Side-chain recognition between a nanobody and a mite FABP-like protein

The starting design is a nanobody of 122 residues, modelled against a helical patch and a neighbouring loop of a fatty acid-binding protein (FABP)-like protein from Parasitengona. All structures, and all verdicts on whether a change strengthens, weakens or maintains binding, come from computation rather than measurement.

Target sequence: MGDQFVGKWKMVHSDGYEEFLRVLGIPWLTRKAAVASPPTLEITKSANSWQIKTESTFKTSVIVFSLGQEFEEERMDGEKIKSTVTLENNVMIQRSKGSVDHTITREVANEVLKIVTIY

Starting nanobody: QVQLQESGGGSVQPGGSLTLSCAASGYTTDNYITGWFRQAPGKENEGVAAINSNGDYTTYADSVKGRFTISRDNAKDTVYLRMNSLKPEDTAIYYCASLVFDHVYFSSSYYWGQGTQVTVSS

Residues are numbered sequentially along each chain, without an antibody numbering scheme. The nanobody's I33 in CDR1, F37 in the framework, and A50, Y57 and T59 in CDR2 together cover the target's helical residues W28, L29, K32, A33, V35 and A36. In CDR3, L99 and Y110 meet target L29 and T30, while F101 spans target A33 and the loop residue F58. Every substitution below is in the nanobody, and each candidate is made from, and compared with, the best design so far.

The first candidate, I33V, shortens the isoleucine that rests against target L29, K32 and A33. Predicted affinity falls sharply, and isoleucine stays. The variant cannot be placed reliably on the target. Valine is only one carbon smaller, which suggests that this position needs a certain reach to meet the helix.

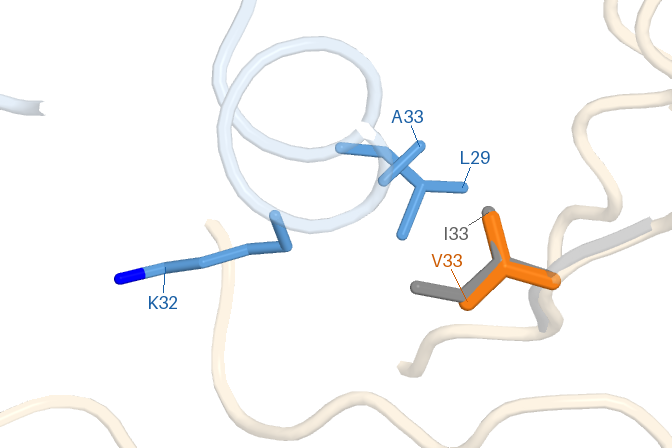
I33V laid onto the earlier pose, with the old side chain in gray, the new one in orange and target L29, K32 and A33 in blue. In every panel, a dashed line is a polar contact in that particular model; the discussion ignores those that don't recur across predictions.

G35F puts an aromatic ring on a CDR1 glycine that only grazes target L29. This candidate is predicted to bind far worse and is set aside. No dependable binding arrangement emerges. A plausible reading is that glycine leaves room for the target's leucine, and that the ring takes up that room.

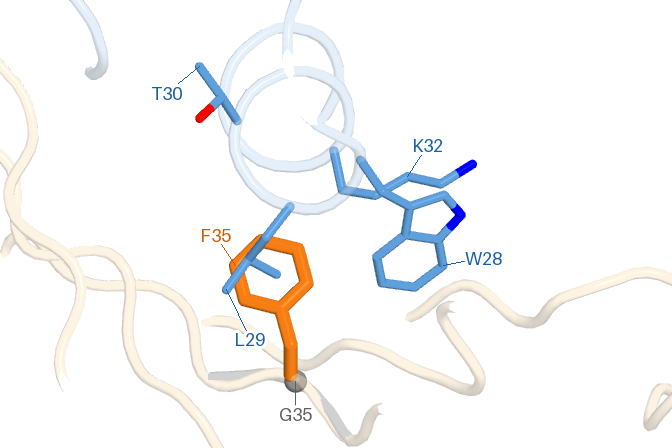
G35F laid onto the earlier pose, beside target W28, L29, T30 and K32.

At the base of CDR3, A97S adds a hydroxyl to an alanine that also lies at the fringe of target L29. Predicted affinity is essentially unchanged, and alanine is retained. Serine makes the same marginal contact, so a small side chain seems acceptable here whether or not it is polar.

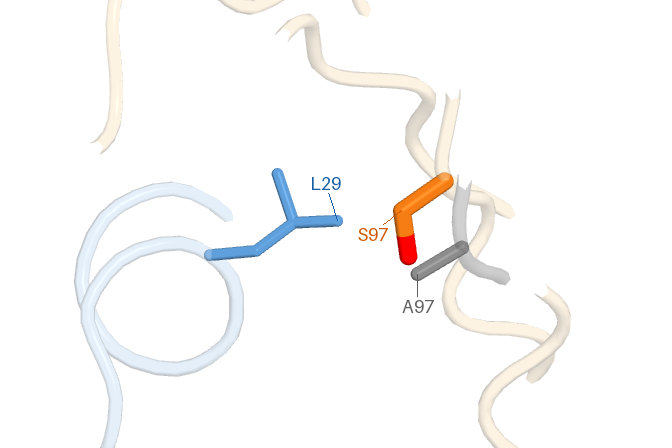
A97S shown with target L29.

Y57Q replaces the CDR2 tyrosine lying across target K32, V35 and A36 with glutamine. A large decrease in predicted affinity follows, so tyrosine remains. The model finds no convincing placement for the variant. A flexible, polar amide probably cannot replace the broad face that a ring offers to valine, alanine and the hydrocarbon stem of lysine.

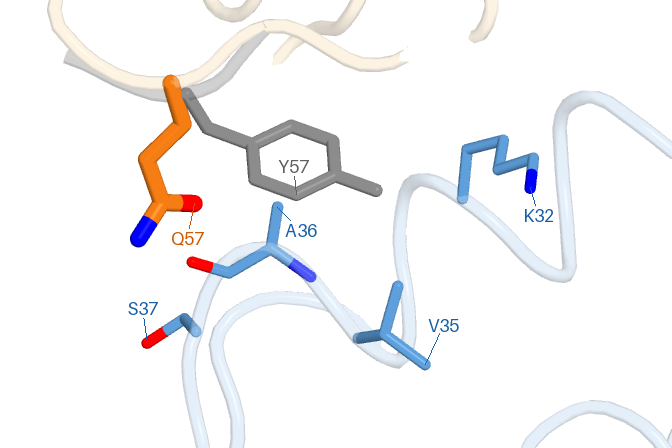
Y57Q laid onto the earlier pose, near target K32, V35, A36 and S37.

F106N exchanges a CDR3 phenylalanine, in only faint contact with the target's strand residue T60, for asparagine. Predicted affinity increases, and this becomes the best design so far. N106 forms a hydrogen bond to the backbone of target T60. Nearby, the nanobody's H103 now lies against target T57 and hydrogen-bonds to the backbone of target S56 and T57. An amide is a natural partner for exposed peptide groups, and it may help this stretch of CDR3 settle against the target.

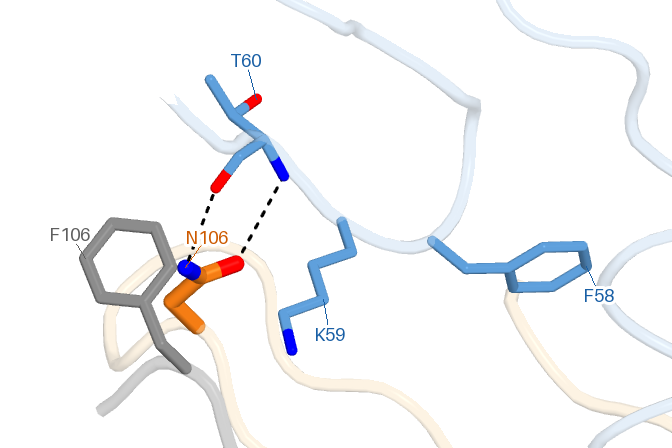
F106N shown with target F58, K59 and T60.

With N106 in place, Y110V removes a CDR3 tyrosine that leans on target L29 and hydrogen-bonds to both the backbone and side chain of target T30. The candidate is predicted to bind about as well, and it is not carried forward. Valine makes no lasting contact, and the nanobody's H103 loses its bond to target S56. The tyrosine's hydrogen bonds may bring little net gain, as often happens when water could satisfy the same groups.

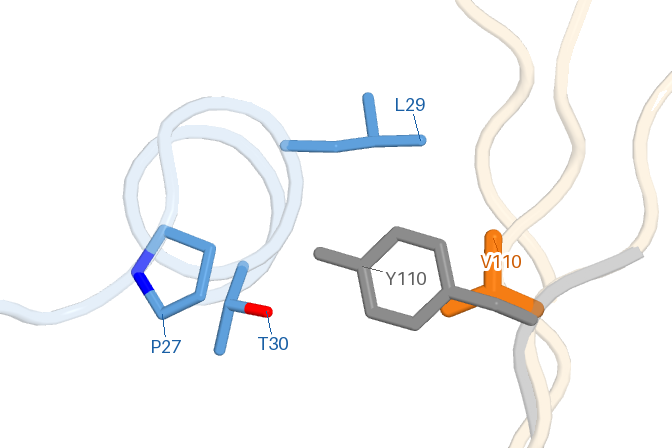
Y110V beside target P27, L29 and T30.

F101Y adds a hydroxyl to the CDR3 ring that touches target A33 and F58. Predicted affinity holds level, so phenylalanine stays. The tyrosine lies along target T57, F58 and K59, and the nanobody's I33 gains contact with target F58, but its H103 loses its interactions with target S56 and T57. The gains and losses may roughly cancel.

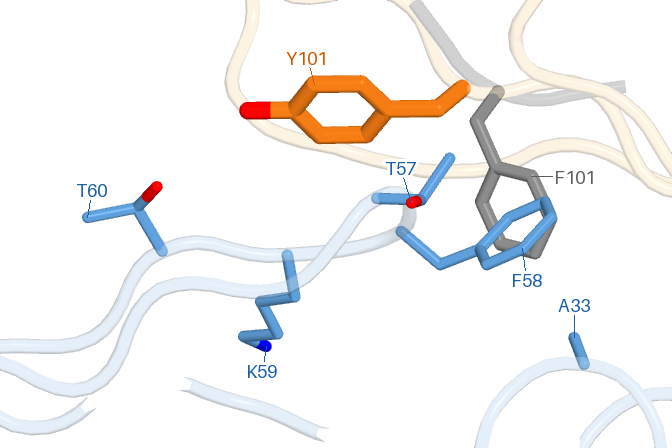
F101Y among target A33, T57, F58, K59 and T60.

I33F enlarges the CDR1 side chain facing target L29, K32 and A33. There is no appreciable change in predicted affinity, and isoleucine is kept. The ring contacts target L29, A33 and A36, while the nanobody's Y57 loses touch with target K32 and V35, and its H103 gives up the bond to target S56. Taken with the valine result, this suggests that the position tolerates extra hydrophobic bulk much better than a shortfall.

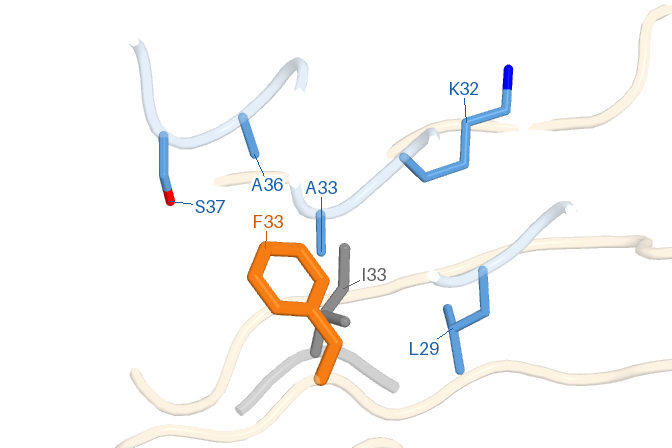
I33F shown with target L29, K32, A33, A36 and S37.

T59P introduces proline where a CDR2 threonine rests on target K32. Predicted affinity stays much the same, and the substitution is not adopted. Proline keeps the lysine contact, although the nanobody's H103 no longer engages target T57. The threonine hydroxyl thus appears dispensable, with a compact surface against the lysine being enough.

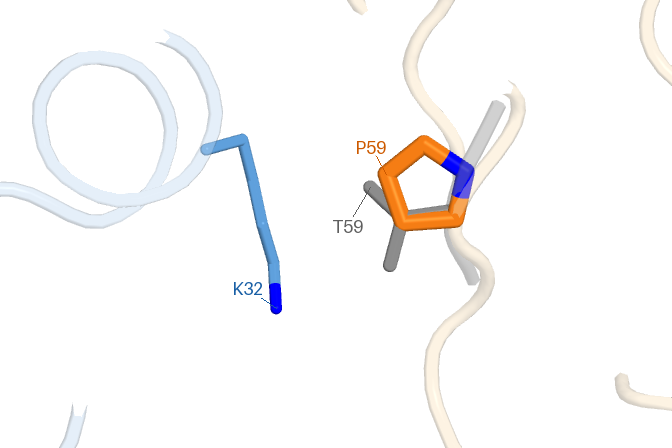
T59P beside target K32.

F101L trades the aromatic ring between target A33 and F58 for a smaller, aliphatic side chain. This candidate is predicted to bind better and becomes the best design so far, carrying both L101 and N106. Leucine retains only the contact with target F58. The nanobody's H103 comes to rest against target S56 while losing its hydrogen bond to the backbone of target T57. Leucine may preserve the useful hydrophobic contact while letting CDR3 fit more comfortably, though the contacts alone do not establish this.

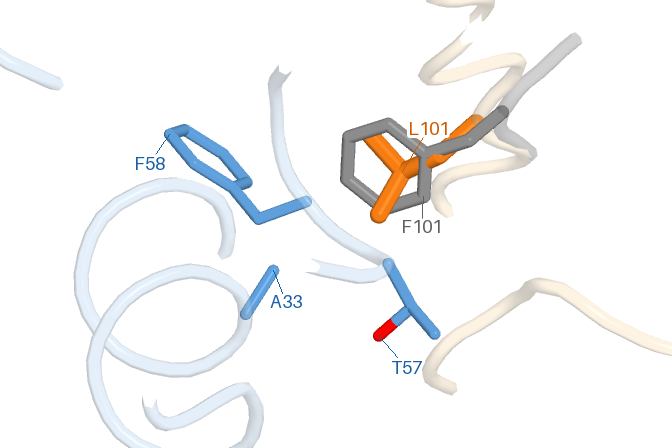
F101L shown with target A33, T57 and F58.

T59S removes a methyl group from the threonine that touches target K32. Predicted affinity is preserved, and threonine remains in the design. Serine still lies against the lysine and also forms a hydrogen bond to it. The extra bond brings no evident benefit, perhaps because a lysine's charged tip is already well solvated.

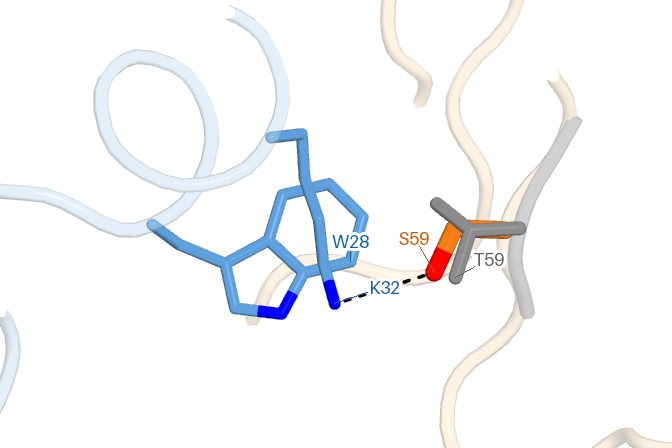
T59S near target W28 and K32.

L101P places proline in CDR3 where leucine meets target F58. Predicted affinity decreases, and leucine is kept. Proline has no persistent contact with the target, and the nanobody shifts position. Its Y32 now reaches target T57, and its V104 touches and hydrogen-bonds to target T30. In exchange, its N31 loses a hydrogen bond to the target T57 backbone, its L99 leaves target T30, and its H103 leaves target S56. Proline probably both removes a hydrophobic support and restricts the shape of the loop.

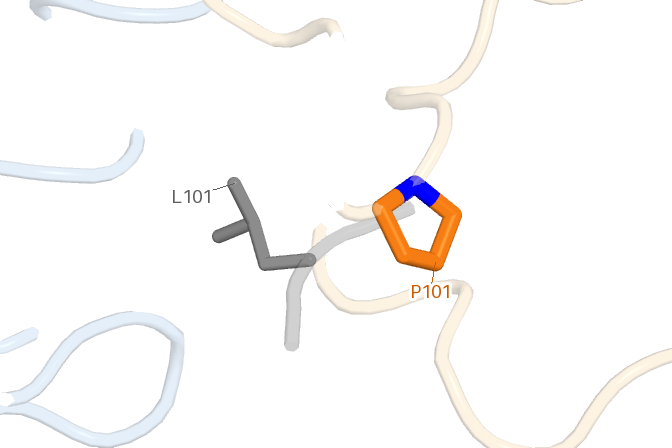
L101P with the old binder laid onto the new pose and no target residue near enough to be drawn.

L99I moves the branch point of the CDR3 side chain that sits against target L29 and T30. The variant is predicted to bind worse, so leucine stays. Isoleucine touches the same residues, leaving the decline unexplained by the contacts. Branching next to the backbone may fit less well even though size and hydrophobicity are conserved.

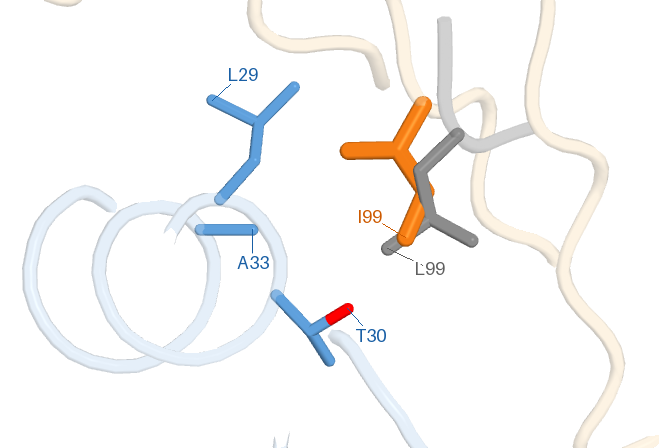
L99I beside target L29, T30 and A33.

In the best design so far, N106 lies against target K59 as well as bonding to the target T60 backbone. N106L replaces it with a nonpolar side chain of similar size. Predicted affinity falls, and asparagine is retained. Leucine finds no stable contact, and the nanobody's H103 loses its packing against target S56, T57 and K59. Because the two side chains have similar shapes, the comparison points to the amide's hydrogen bonding as the useful feature.

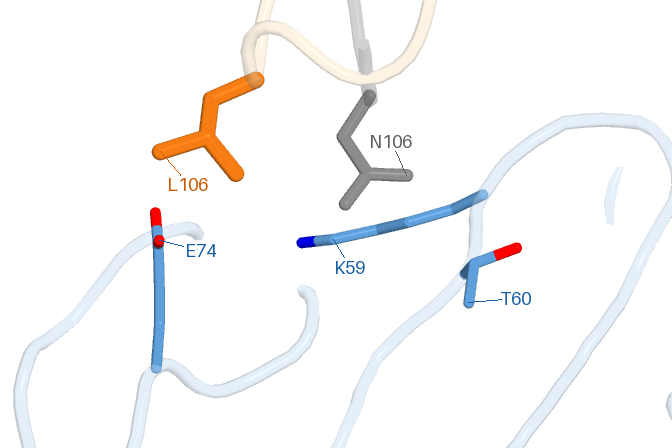
N106L shown with target K59, T60 and E74.

Y110I substitutes isoleucine for the tyrosine that contacts target L29 and hydrogen-bonds to target T30. Predicted affinity scarcely moves, and the design keeps its tyrosine. Isoleucine merely brushes target L29. As with valine here, the result suggests that a well-connected residue can contribute less than its contacts imply.

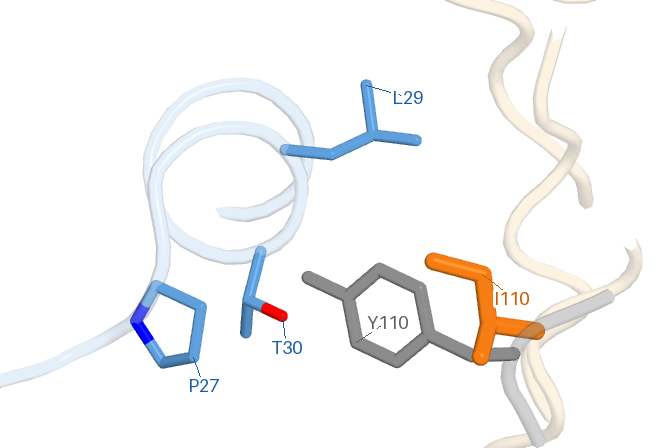
Y110I near target P27, L29 and T30.

N106F restores the original phenylalanine, now alongside L101, in place of the asparagine that engages target K59 and T60. Predicted affinity decreases steeply, and N106 stays. The ring contacts target M76 instead, and the nanobody's H103 loses its packing against target S56 and K59. Unable to hydrogen-bond to the strand, the bulky side chain may draw CDR3 toward a less favorable arrangement.

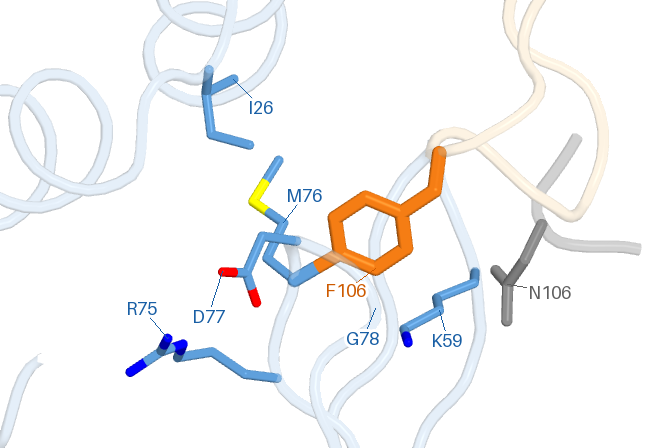
N106F with the old binder laid onto the new pose, near target I26, K59, R75, M76, D77 and G78.

The best design overall carries F101L and F106N. It is predicted to bind far better than the starting design, and its interface is modelled with confidence.

Final nanobody: QVQLQESGGGSVQPGGSLTLSCAASGYTTDNYITGWFRQAPGKENEGVAAINSNGDYTTYADSVKGRFTISRDNAKDTVYLRMNSLKPEDTAIYYCASLVLDHVYNSSSYYWGQGTQVTVSS

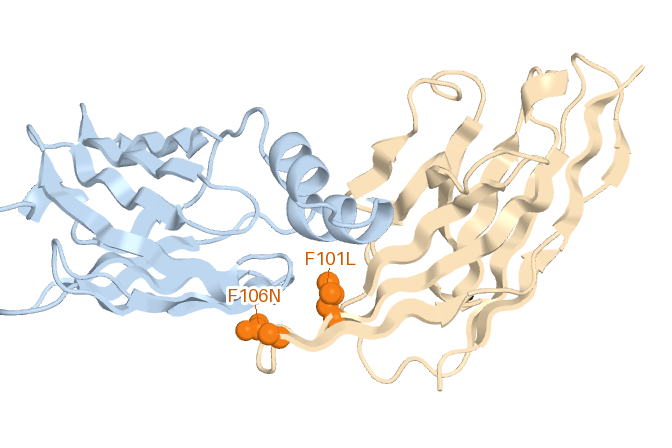
The whole final complex, with the target in pale blue, the nanobody in pale orange and the side chains introduced by F101L and F106N as orange spheres.

The predictions favor a binder that offers hydrophobic surface to the target's helix and polar partners to the backbone of the adjacent loop and strand. Against the helix, they favor isoleucine or a larger hydrophobic side chain such as phenylalanine at nanobody position 33, tyrosine at 57, leucine at 99 and the space left by glycine at 35. The nanobody's F37 and A50 cover target W28, though their importance is untested. At the loop and strand, the preferred nanobody residues are leucine at 101, against target F58, and asparagine at 106, bonded to the target T60 backbone. The nanobody's N31 and H103 add further contacts along this stretch.

Nanobody positions 59, 97 and 110 accept the substitutions tried, and gaining or losing a hydrogen bond at 59 or 110 makes little predicted difference. The changes that the predictions disfavor are shortening the side chain at 33, filling 35 with a ring, replacing the ring at 57 with glutamine, moving the branch at 99, putting proline at 101 and making 106 hydrophobic.